User: The target is the anti-sigma factor antagonist from Nocardioides.

Target sequence: MSVDAEQGSASEPQFAVTVDDRGDVAVVQMSGELDVYTAPALRETLTEQISGSANRVVVDLTGLSFMDSTGLGVLLGTRKAAVAVSKSLAVVSVEGPVMRLISITGLEHVLQVFATVDEAVKPD

Starting nanobody, numbered sequentially rather than by an antibody scheme: QVQLVESGGGLVQAGGSLRLSCAASGFTFSRRAMAWYRQAPGKEREWVAAINNDGSDTKYADSVKGRFTISRDNAKNTVYLQMNSLKPEDTAVYYCYVVLYDDYWGQGTQVTVSA

The predicted pose of the binder on its target:
């Protein structure tokens, strides 16, 4: 609303997605919160990268301050989409709340999870 | 709403050819990768071929490599599968697939290859 848009009560951290196109690999980096409100933007970006020239998409979660089950669903759906066209998905996550969510659901055994982008971009 | 409509299937003798088409609507076709899958009776659906959004990159299952060619016409929102040197083991229902968040499949078109 227009009455209270000031610096101290400033806009909350905005969810942002950037793509580092390395040709055969696309590295998708993000910041902010990944939840029901921001997931559609990420989903669109990832499926576009899966549909393009990269054979491997690396999703770098290290800049997220928050992720819930909606975000996890985007990762799983993207992996399914990649496999459907004979491509791969890798995830970068470090210890913290995001990695704990992946681990408690058992999905680190389904998602290829790496500690660094440098490791994630390597061919399988 | 997303729609994929396959056509071009039929009965053909071994060694023959067929061209399948998949007409697409309800999404921005030129931004999405497409694939063909097939399912023989009693078997799981298996991947056959894929093509990226602008058609510059194609991939094939080993069993069809050299015999099948996937292509697309983004002006007509259509993906094609040219199937040459057909074998009885190519007999299946062929399905078109689009890379979106949710799985979308066409209704399938039957290809039957007689010995």
């Amino acid at each position: 609303m227009s009455v209270d848009a000031e610096q101290g009560s400033a806009s909350e951290p905005q969810f942002a997605v950037t793509v580092d196109d390395r040709g055969d690999v696309a590295v998708v980096q993000m910041s902010g919160e990944l939840d029901v409100y921001t997931a559609p933007a990420l989903r669109e970006t990832l499926t576009e990268q899966i549909s393009g020239s990269a054979n491997r998409v690396v999703v770098d979660l290290t800049g997220l301050s928050f992720m819930d089950s909606t975000g996890l669903g985007v990762l799983l759906g993207t992996r399914k989409a990649a496999v459907a066209v004979s491509k791969s998905l890798a995830v970068v996550s470090v210890e913290g709340p995001v990695m704990r969510l992946i681990s408690i659901t058992g999905l680190e055994h389904v998602l290829q999870v790496f500690a660094t982008v440098d490791e994630a971009v390597k061919p399988d | 709403q997303v729609q994929l409509v396959e056509s071009g299937g039929g009965l053909v003798q071994a060694g023959g050819s067929l061209r399948l088409s998949c007409a697409a609507s309800g999404f921005t076709f030129s931004r999405r990768a497409m694939a063909w899958y097939r399912q023989a009776p009693g078997k799981e659906r298996e991947w056959v071929a894929a093509i990226n959004n602008d058609g510059s990159d194609t991939k094939y299952a080993d069993s069809v490599k050299g015999r099948f060619t996937i292509s697309r016409d983004n002006a007509k929102n259509t993906v094609y599968l040219q199937m040459n040197s057909l074998k009885p083991e190519d007999t299946a229902v062929y399905y078109c697939y689009v890379v979106l968040y949710d799985d979308y499949w066409g209704q399938g078109t039957q290809v039957t290859v007689s010995a």

Reply: All structures and binding effects here are computed, and would need experiments to confirm them.

User: The binder's Y101, in CDR3, rests against target R43. Is Y101S deleterious to binding?

Reply: Yes, it is predicted to be highly deleterious. No reliable binding arrangement emerges. Serine is probably too small and polar to replace the ring against the target's helix.

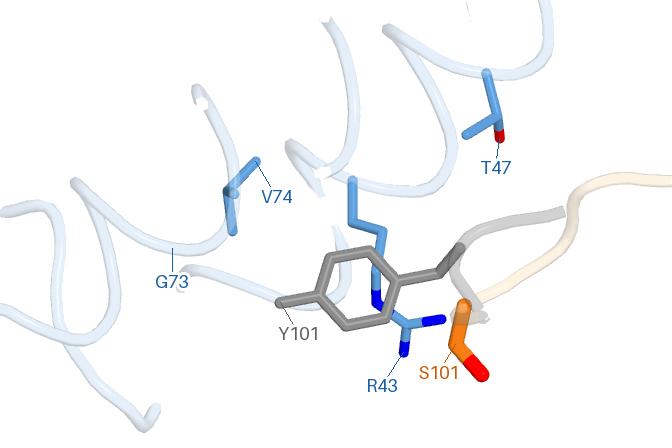
Y101S overlaid on the parent's pose near target R43 and V74, with the old side chain gray, the new one orange and target residues blue. In every panel, a dashed line is a polar contact in that particular model; the text counts only contacts that most of the models share.

User: In CDR1, A33 touches target S51 and hydrogen-bonds to it through its backbone. If we make A33S, do we lose affinity?

Reply: Yes, predicted affinity falls sharply, and the binder's placement becomes uncertain. Serine could offer the same backbone bond, so the problem may be fitting an extra hydroxyl into a snug site.

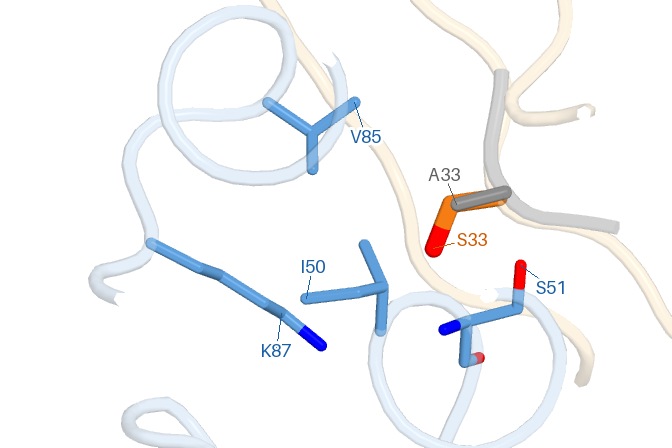
A33S beside target I50, S51 and V85.

User: Back to Y101 and its contact with target R43. Briefly: Y101I and binding?

Reply: It improves predicted binding, and this design becomes the parent. I101 keeps R43 and adds target G77, while the binder's R32 now lies against target T47. A branched hydrophobic side chain may fit better over the surface that glycine leaves open.

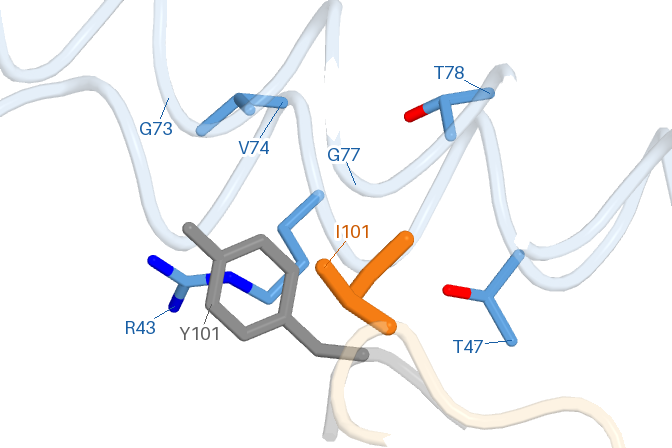
Y101I among target R43, V74 and G77.

User: A35 in CDR1 only grazes target A84 and V85, while Y97 in CDR3 sits against both. Evaluate A35M with Y97W against the parent.

Reply: The design is expected to underperform it by a wide margin, with no dependable pose. Two larger side chains may crowd the same patch, though neither can be blamed alone.

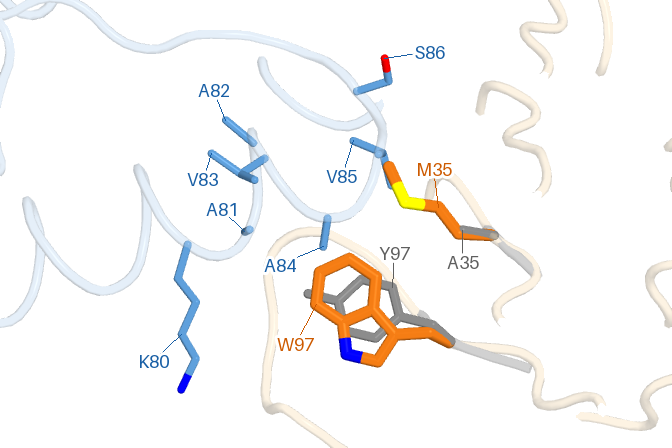
Y97W and A35M overlaid on the parent's pose near target A81, A84 and V85.

User: R32 in CDR1 forms a salt bridge with target E44 and touches T47; I101 meets target R43 and G77. Would R32M with I101Y raise or lower binding?

Reply: Lower it, the prediction suggests. M32 keeps T47 but cannot pair with E44, and Y101 keeps only R43. Either loss could outweigh a new contact between the binder's V99 and target A81.

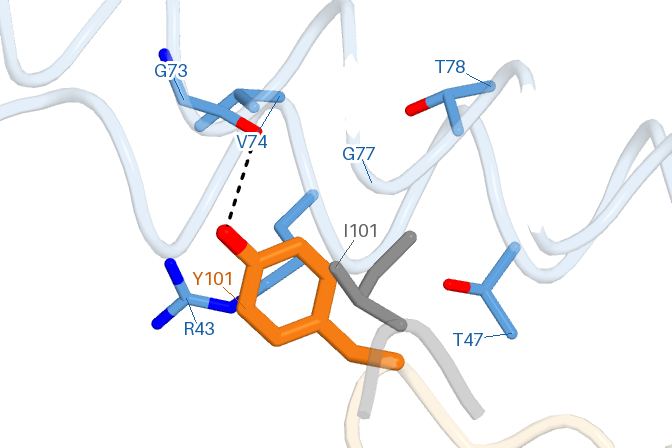
I101Y near target R43, V74 and G77.

User: N52 in CDR2 skims target S51, G52 and S53, and D103 in CDR3 forms a salt bridge with target K80. Is N52D with D103G likely to hurt the interaction?

Reply: Yes, it is predicted to hurt badly. The complex has no well-defined arrangement. Removing the charge partner of K80 is a plausible cause, although the new acid at binder position 52 may contribute.

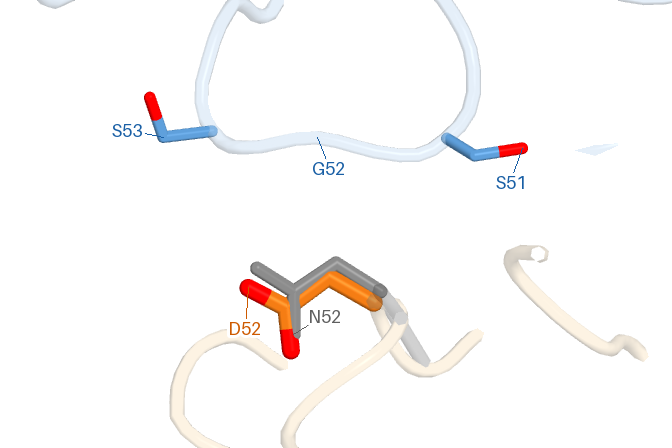
N52D overlaid on the parent's pose beside target S51, G52 and S53.

User: The parent still has R32 on target E44 and T47, and I101 on target R43 and G77. Is R32Y with I101E deleterious?

Reply: Yes, severely so in the prediction. Y32 retains T47 without the salt bridge, and E101 hardly reaches R43 despite their opposite charges. Elsewhere, the binder's Y37 loses target A84 and V99 loses target I50, while new contacts form with target A81, A84 and V85. These apparently cannot make up for the lost charge pairing and packing.

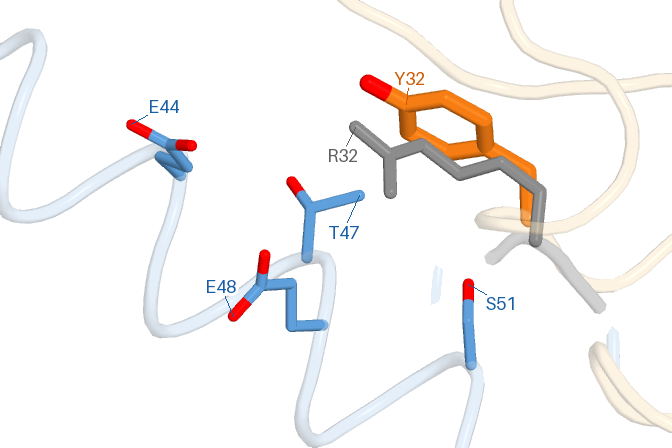
R32Y near target E44, T47 and E48.

User: V99 in CDR3 nestles against target I50 and V85. If we make V99T, do we lose affinity?

Reply: Yes, computed affinity drops steeply, and no trustworthy pose remains. Threonine has nearly the shape of valine, which suggests that the cost comes from putting a hydroxyl between hydrophobic residues.

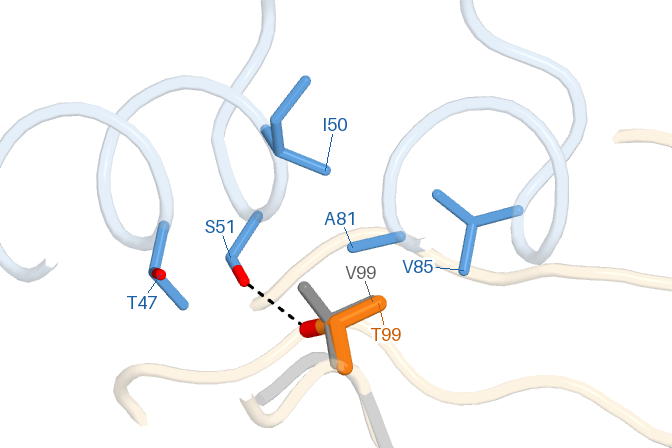
V99T among target I50, A81 and V85.

User: N53 in CDR2 touches target S51, and their backbones share a hydrogen bond; V99 contacts target I50 and V85. Briefly: N53Y plus V99P and binding?

Reply: The pair greatly impairs predicted binding. Y53 preserves the S51 contacts and adds target G52, P99 trades I50 for target A81, and the binder's K59 leaves target K87. Proline may distort CDR3, but its effect is not isolated.

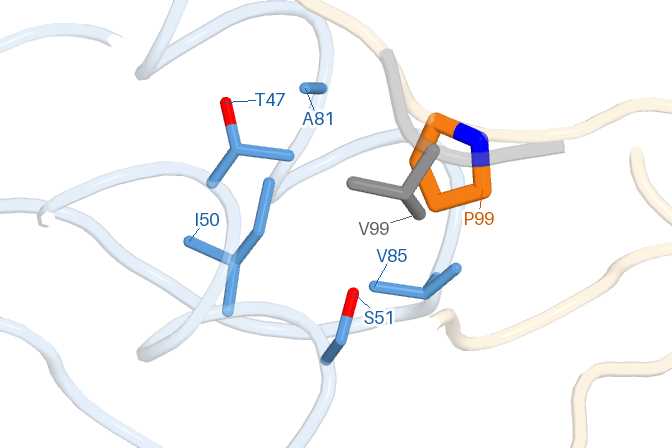
V99P near target I50, A81 and V85.

User: K59 in CDR2 hydrogen-bonds to target N55 and lies along S86 and K87. Evaluate K59A against the parent.

Reply: It is expected to fall far short. The binder cannot be placed with confidence, perhaps because alanine has neither the reach nor the amino group to link those target loops.

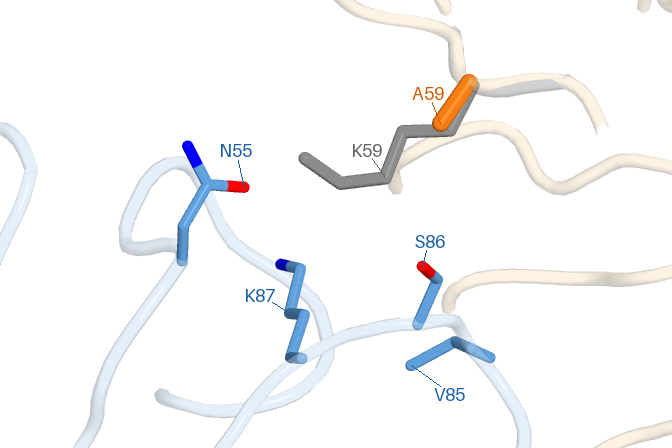
K59A overlaid on the parent's pose near target N55, S86 and K87.

User: In CDR2, A50 touches target V85, and D57 brushes target S53 and N55. Would A50L with D57L raise or lower binding relative to the parent?

Reply: It is expected to lower it. L50 keeps V85, L57 settles against S53, and the binder's K59 exchanges its target K87 contact for a hydrogen bond to the S86 backbone. These contacts do not readily explain the decline.

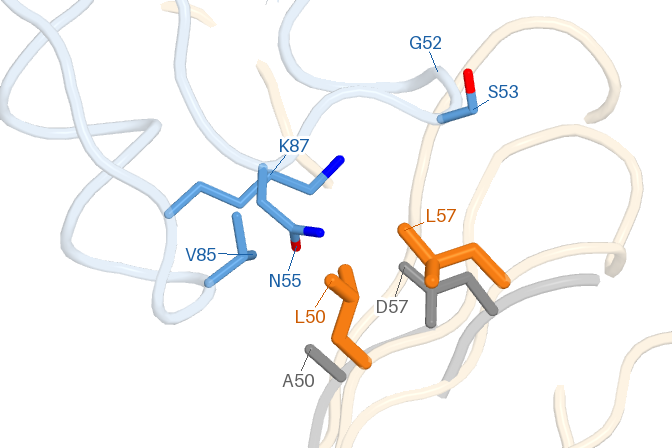
D57L and A50L near target S53, N55 and V85.

User: A33 holds target S51 through packing and a backbone bond, while N52 lightly touches target S51 through S53. Is A33L with N52G likely to hurt?

Reply: Yes, the predicted harm is large, and no convincing pose appears. As with A33S, a bigger residue may not fit, though glycine could also loosen CDR2.

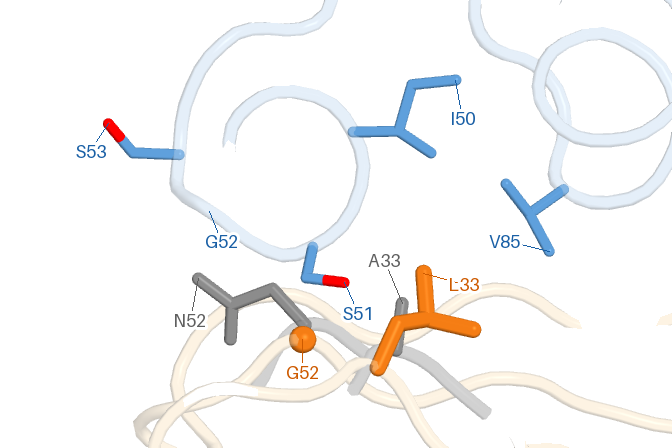
A33L and N52G beside target I50, S51, G52 and S53.

User: N52 has that same light contact, and I101 covers target R43 and G77. Is N52G with I101N deleterious?

Reply: Yes, it is computed to be strongly deleterious, leaving the binding geometry unresolved. A polar residue at binder position 101 probably sacrifices packing, echoing Y101S, but N52G may share the blame.

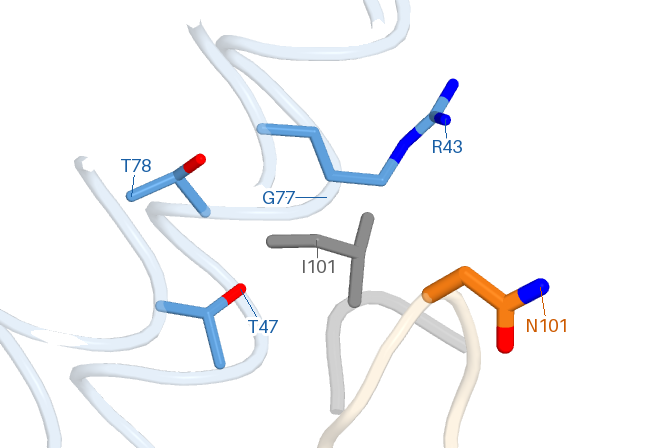
I101N overlaid on the parent's pose near target R43 and G77.

User: R31 in CDR1 makes a salt bridge with target E48. If we make R31Y, do we lose affinity?

Reply: Yes, modelled affinity falls a long way. Y31 merely grazes target S51, and the binder's K59 slips off target K87. A neutral ring seems a poor substitute for a positive charge facing this acidic stretch of helix.

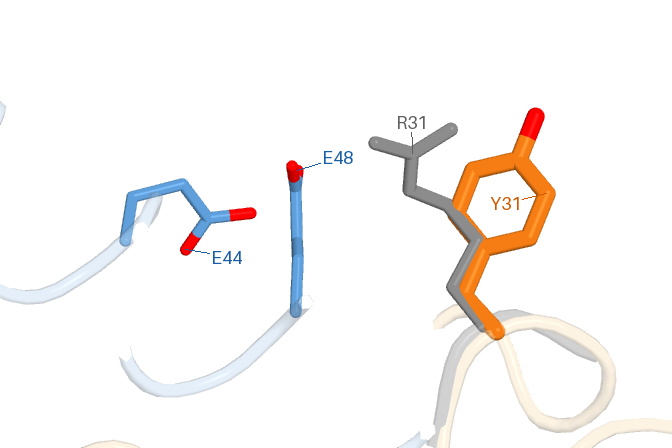
R31Y near target E44 and E48.

User: N53 touches target S51 and bonds to its backbone; I101 rests on target R43 and G77. Briefly: N53Q plus I101F and binding?

Reply: Together they impair predicted binding. Q53 keeps the S51 contacts, while F101 touches target R43 and V74 but misses G77. Losing G77 may matter, or the longer glutamine may fit less well.

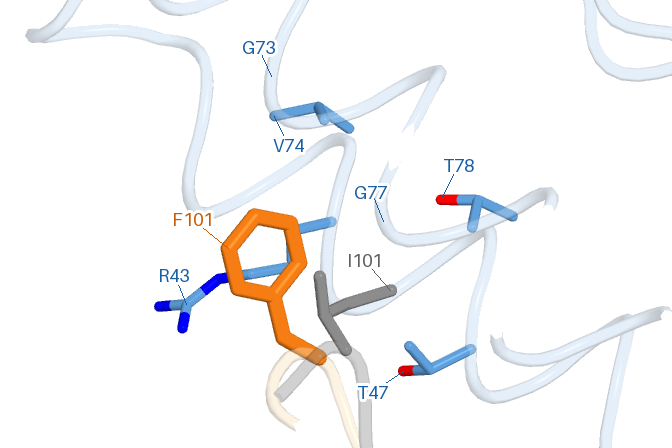
I101F among target R43, V74 and G77.

User: D103 pairs with target K80. Evaluate D103A alone against the parent.

Reply: It is predicted to do much worse. A103 makes no lasting contact with the target. This single edit points to the salt bridge as important, and supports that reading of the earlier design containing D103G.

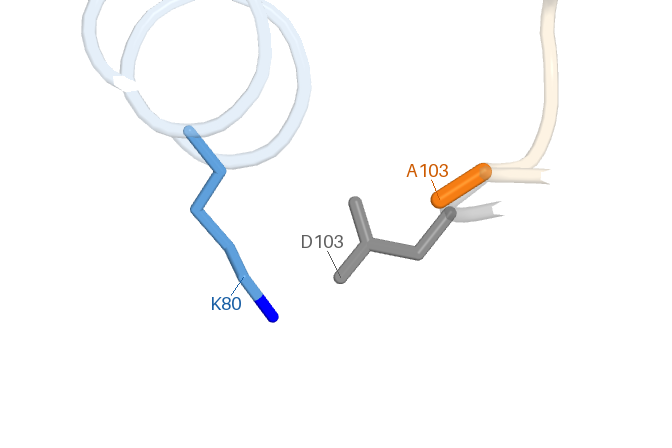
D103A beside target K80.

User: D57 sits at the fringe of target S53 and N55, and I101 contacts target R43 and G77. Would D57G with I101W raise or lower binding?

Reply: Raise it, according to the prediction, so both edits pass into the new parent. W101 spans target R43, V74 and G77, while G57 has no stable contact. The binder's N52 now meets target G52 and K59 bonds to the target's S86 backbone, although K59 loses target K87 and V99 loses target I50. The broad indole may cover the helices better, and glycine may let CDR2 settle, but their contributions cannot be separated.

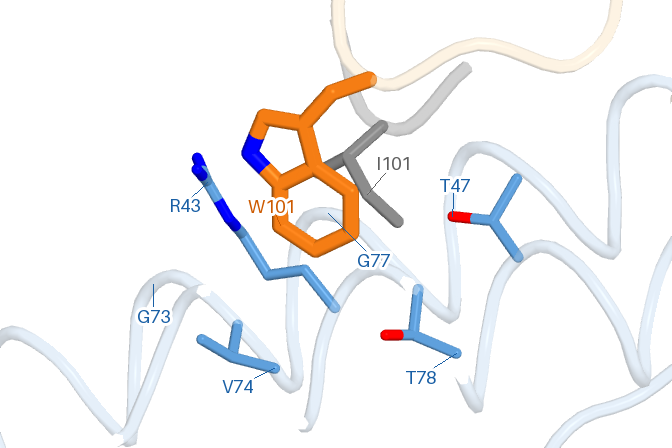
I101W among target R43, V74 and G77.

User: In this parent, N53 still touches target S51 and shares a backbone hydrogen bond with it. Is N53T likely to hurt the interaction?

Reply: Yes, it is expected to hurt. T53 keeps both contacts, but the binder's R31 loses a salt bridge that it makes to target E44 in the parent. Branching close to the backbone might shift the neighboring loop.

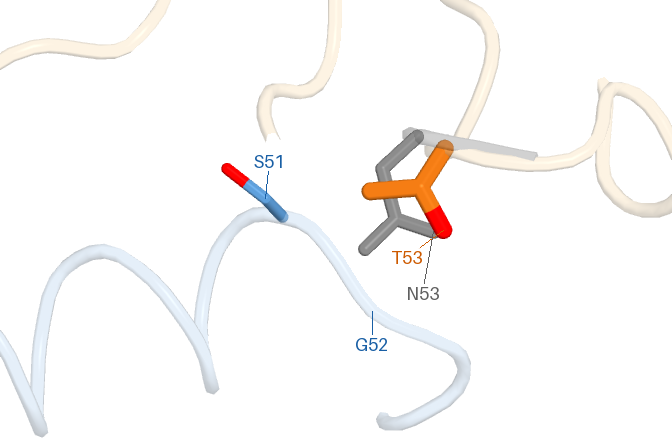
N53T beside target S51 and G52.

User: The binder's N52 lies against target G52, and W101 covers target R43, V74 and G77. Is N52F with W101F deleterious?

Reply: Yes, the predicted loss is large. F101 retains the same partners and F52 adds target S53 and K87, yet the bridge from binder R31 to target E44 disappears again. The bulky F52 may displace the binder, or the smaller ring at 101 may pack less fully.

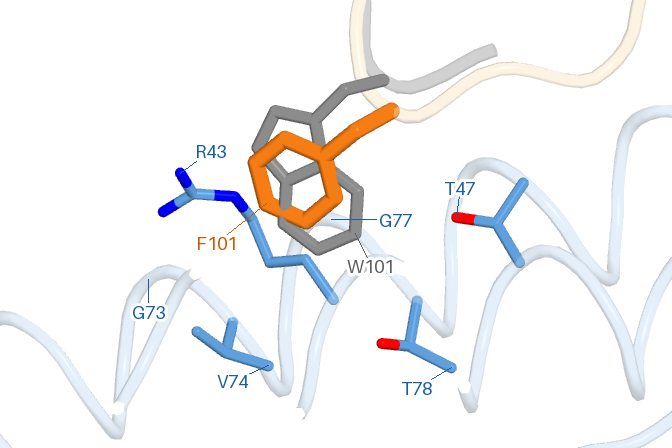
W101F near target R43, V74 and G77.

User: Which design is best overall?

Reply: The one carrying D57G and Y101W relative to the start. It is predicted to bind far better than the starting nanobody, with moderate confidence in the modelled interface.

Its sequence: QVQLVESGGGLVQAGGSLRLSCAASGFTFSRRAMAWYRQAPGKEREWVAAINNDGSGTKYADSVKGRFTISRDNAKNTVYLQMNSLKPEDTAVYYCYVVLWDDYWGQGTQVTVSA

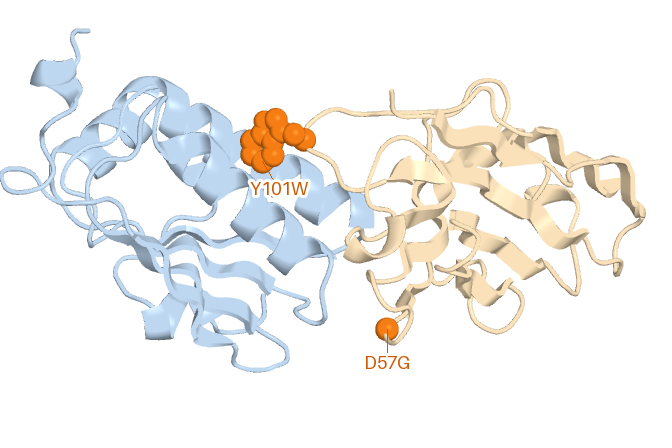
The final complex, with the target pale blue, the binder pale orange and the edits D57G and Y101W as orange spheres.

User: What does this target want from a binder?

Reply: The predictions favor complementary charges against its helices: binder R31 with target E44 and E48, R32 with target E44, and D103 with target K80. Single edits support R31 and D103, whereas R32 changes only alongside position 101.

They also favor hydrophobic cover over target R43 and G77 from binder position 101, with isoleucine or, alongside G57, tryptophan, which also reaches V74. Target A84 and V85 are met by the binder's Y97, V99, A50 and framework Y37, with framework W47 against target S86. Around target S51 and the nearby loops, the preferred binder residues are a small A33, asparagines at 52 and 53, and a long, hydrogen-bonding K59.

The predictions argue against removing the salt bridges, shortening K59, or placing small polar side chains at binder positions 33, 99 and 101. Extra bulk at 33, 35, 50, 52 and 97 also looks unfavorable, though that evidence comes only from paired edits.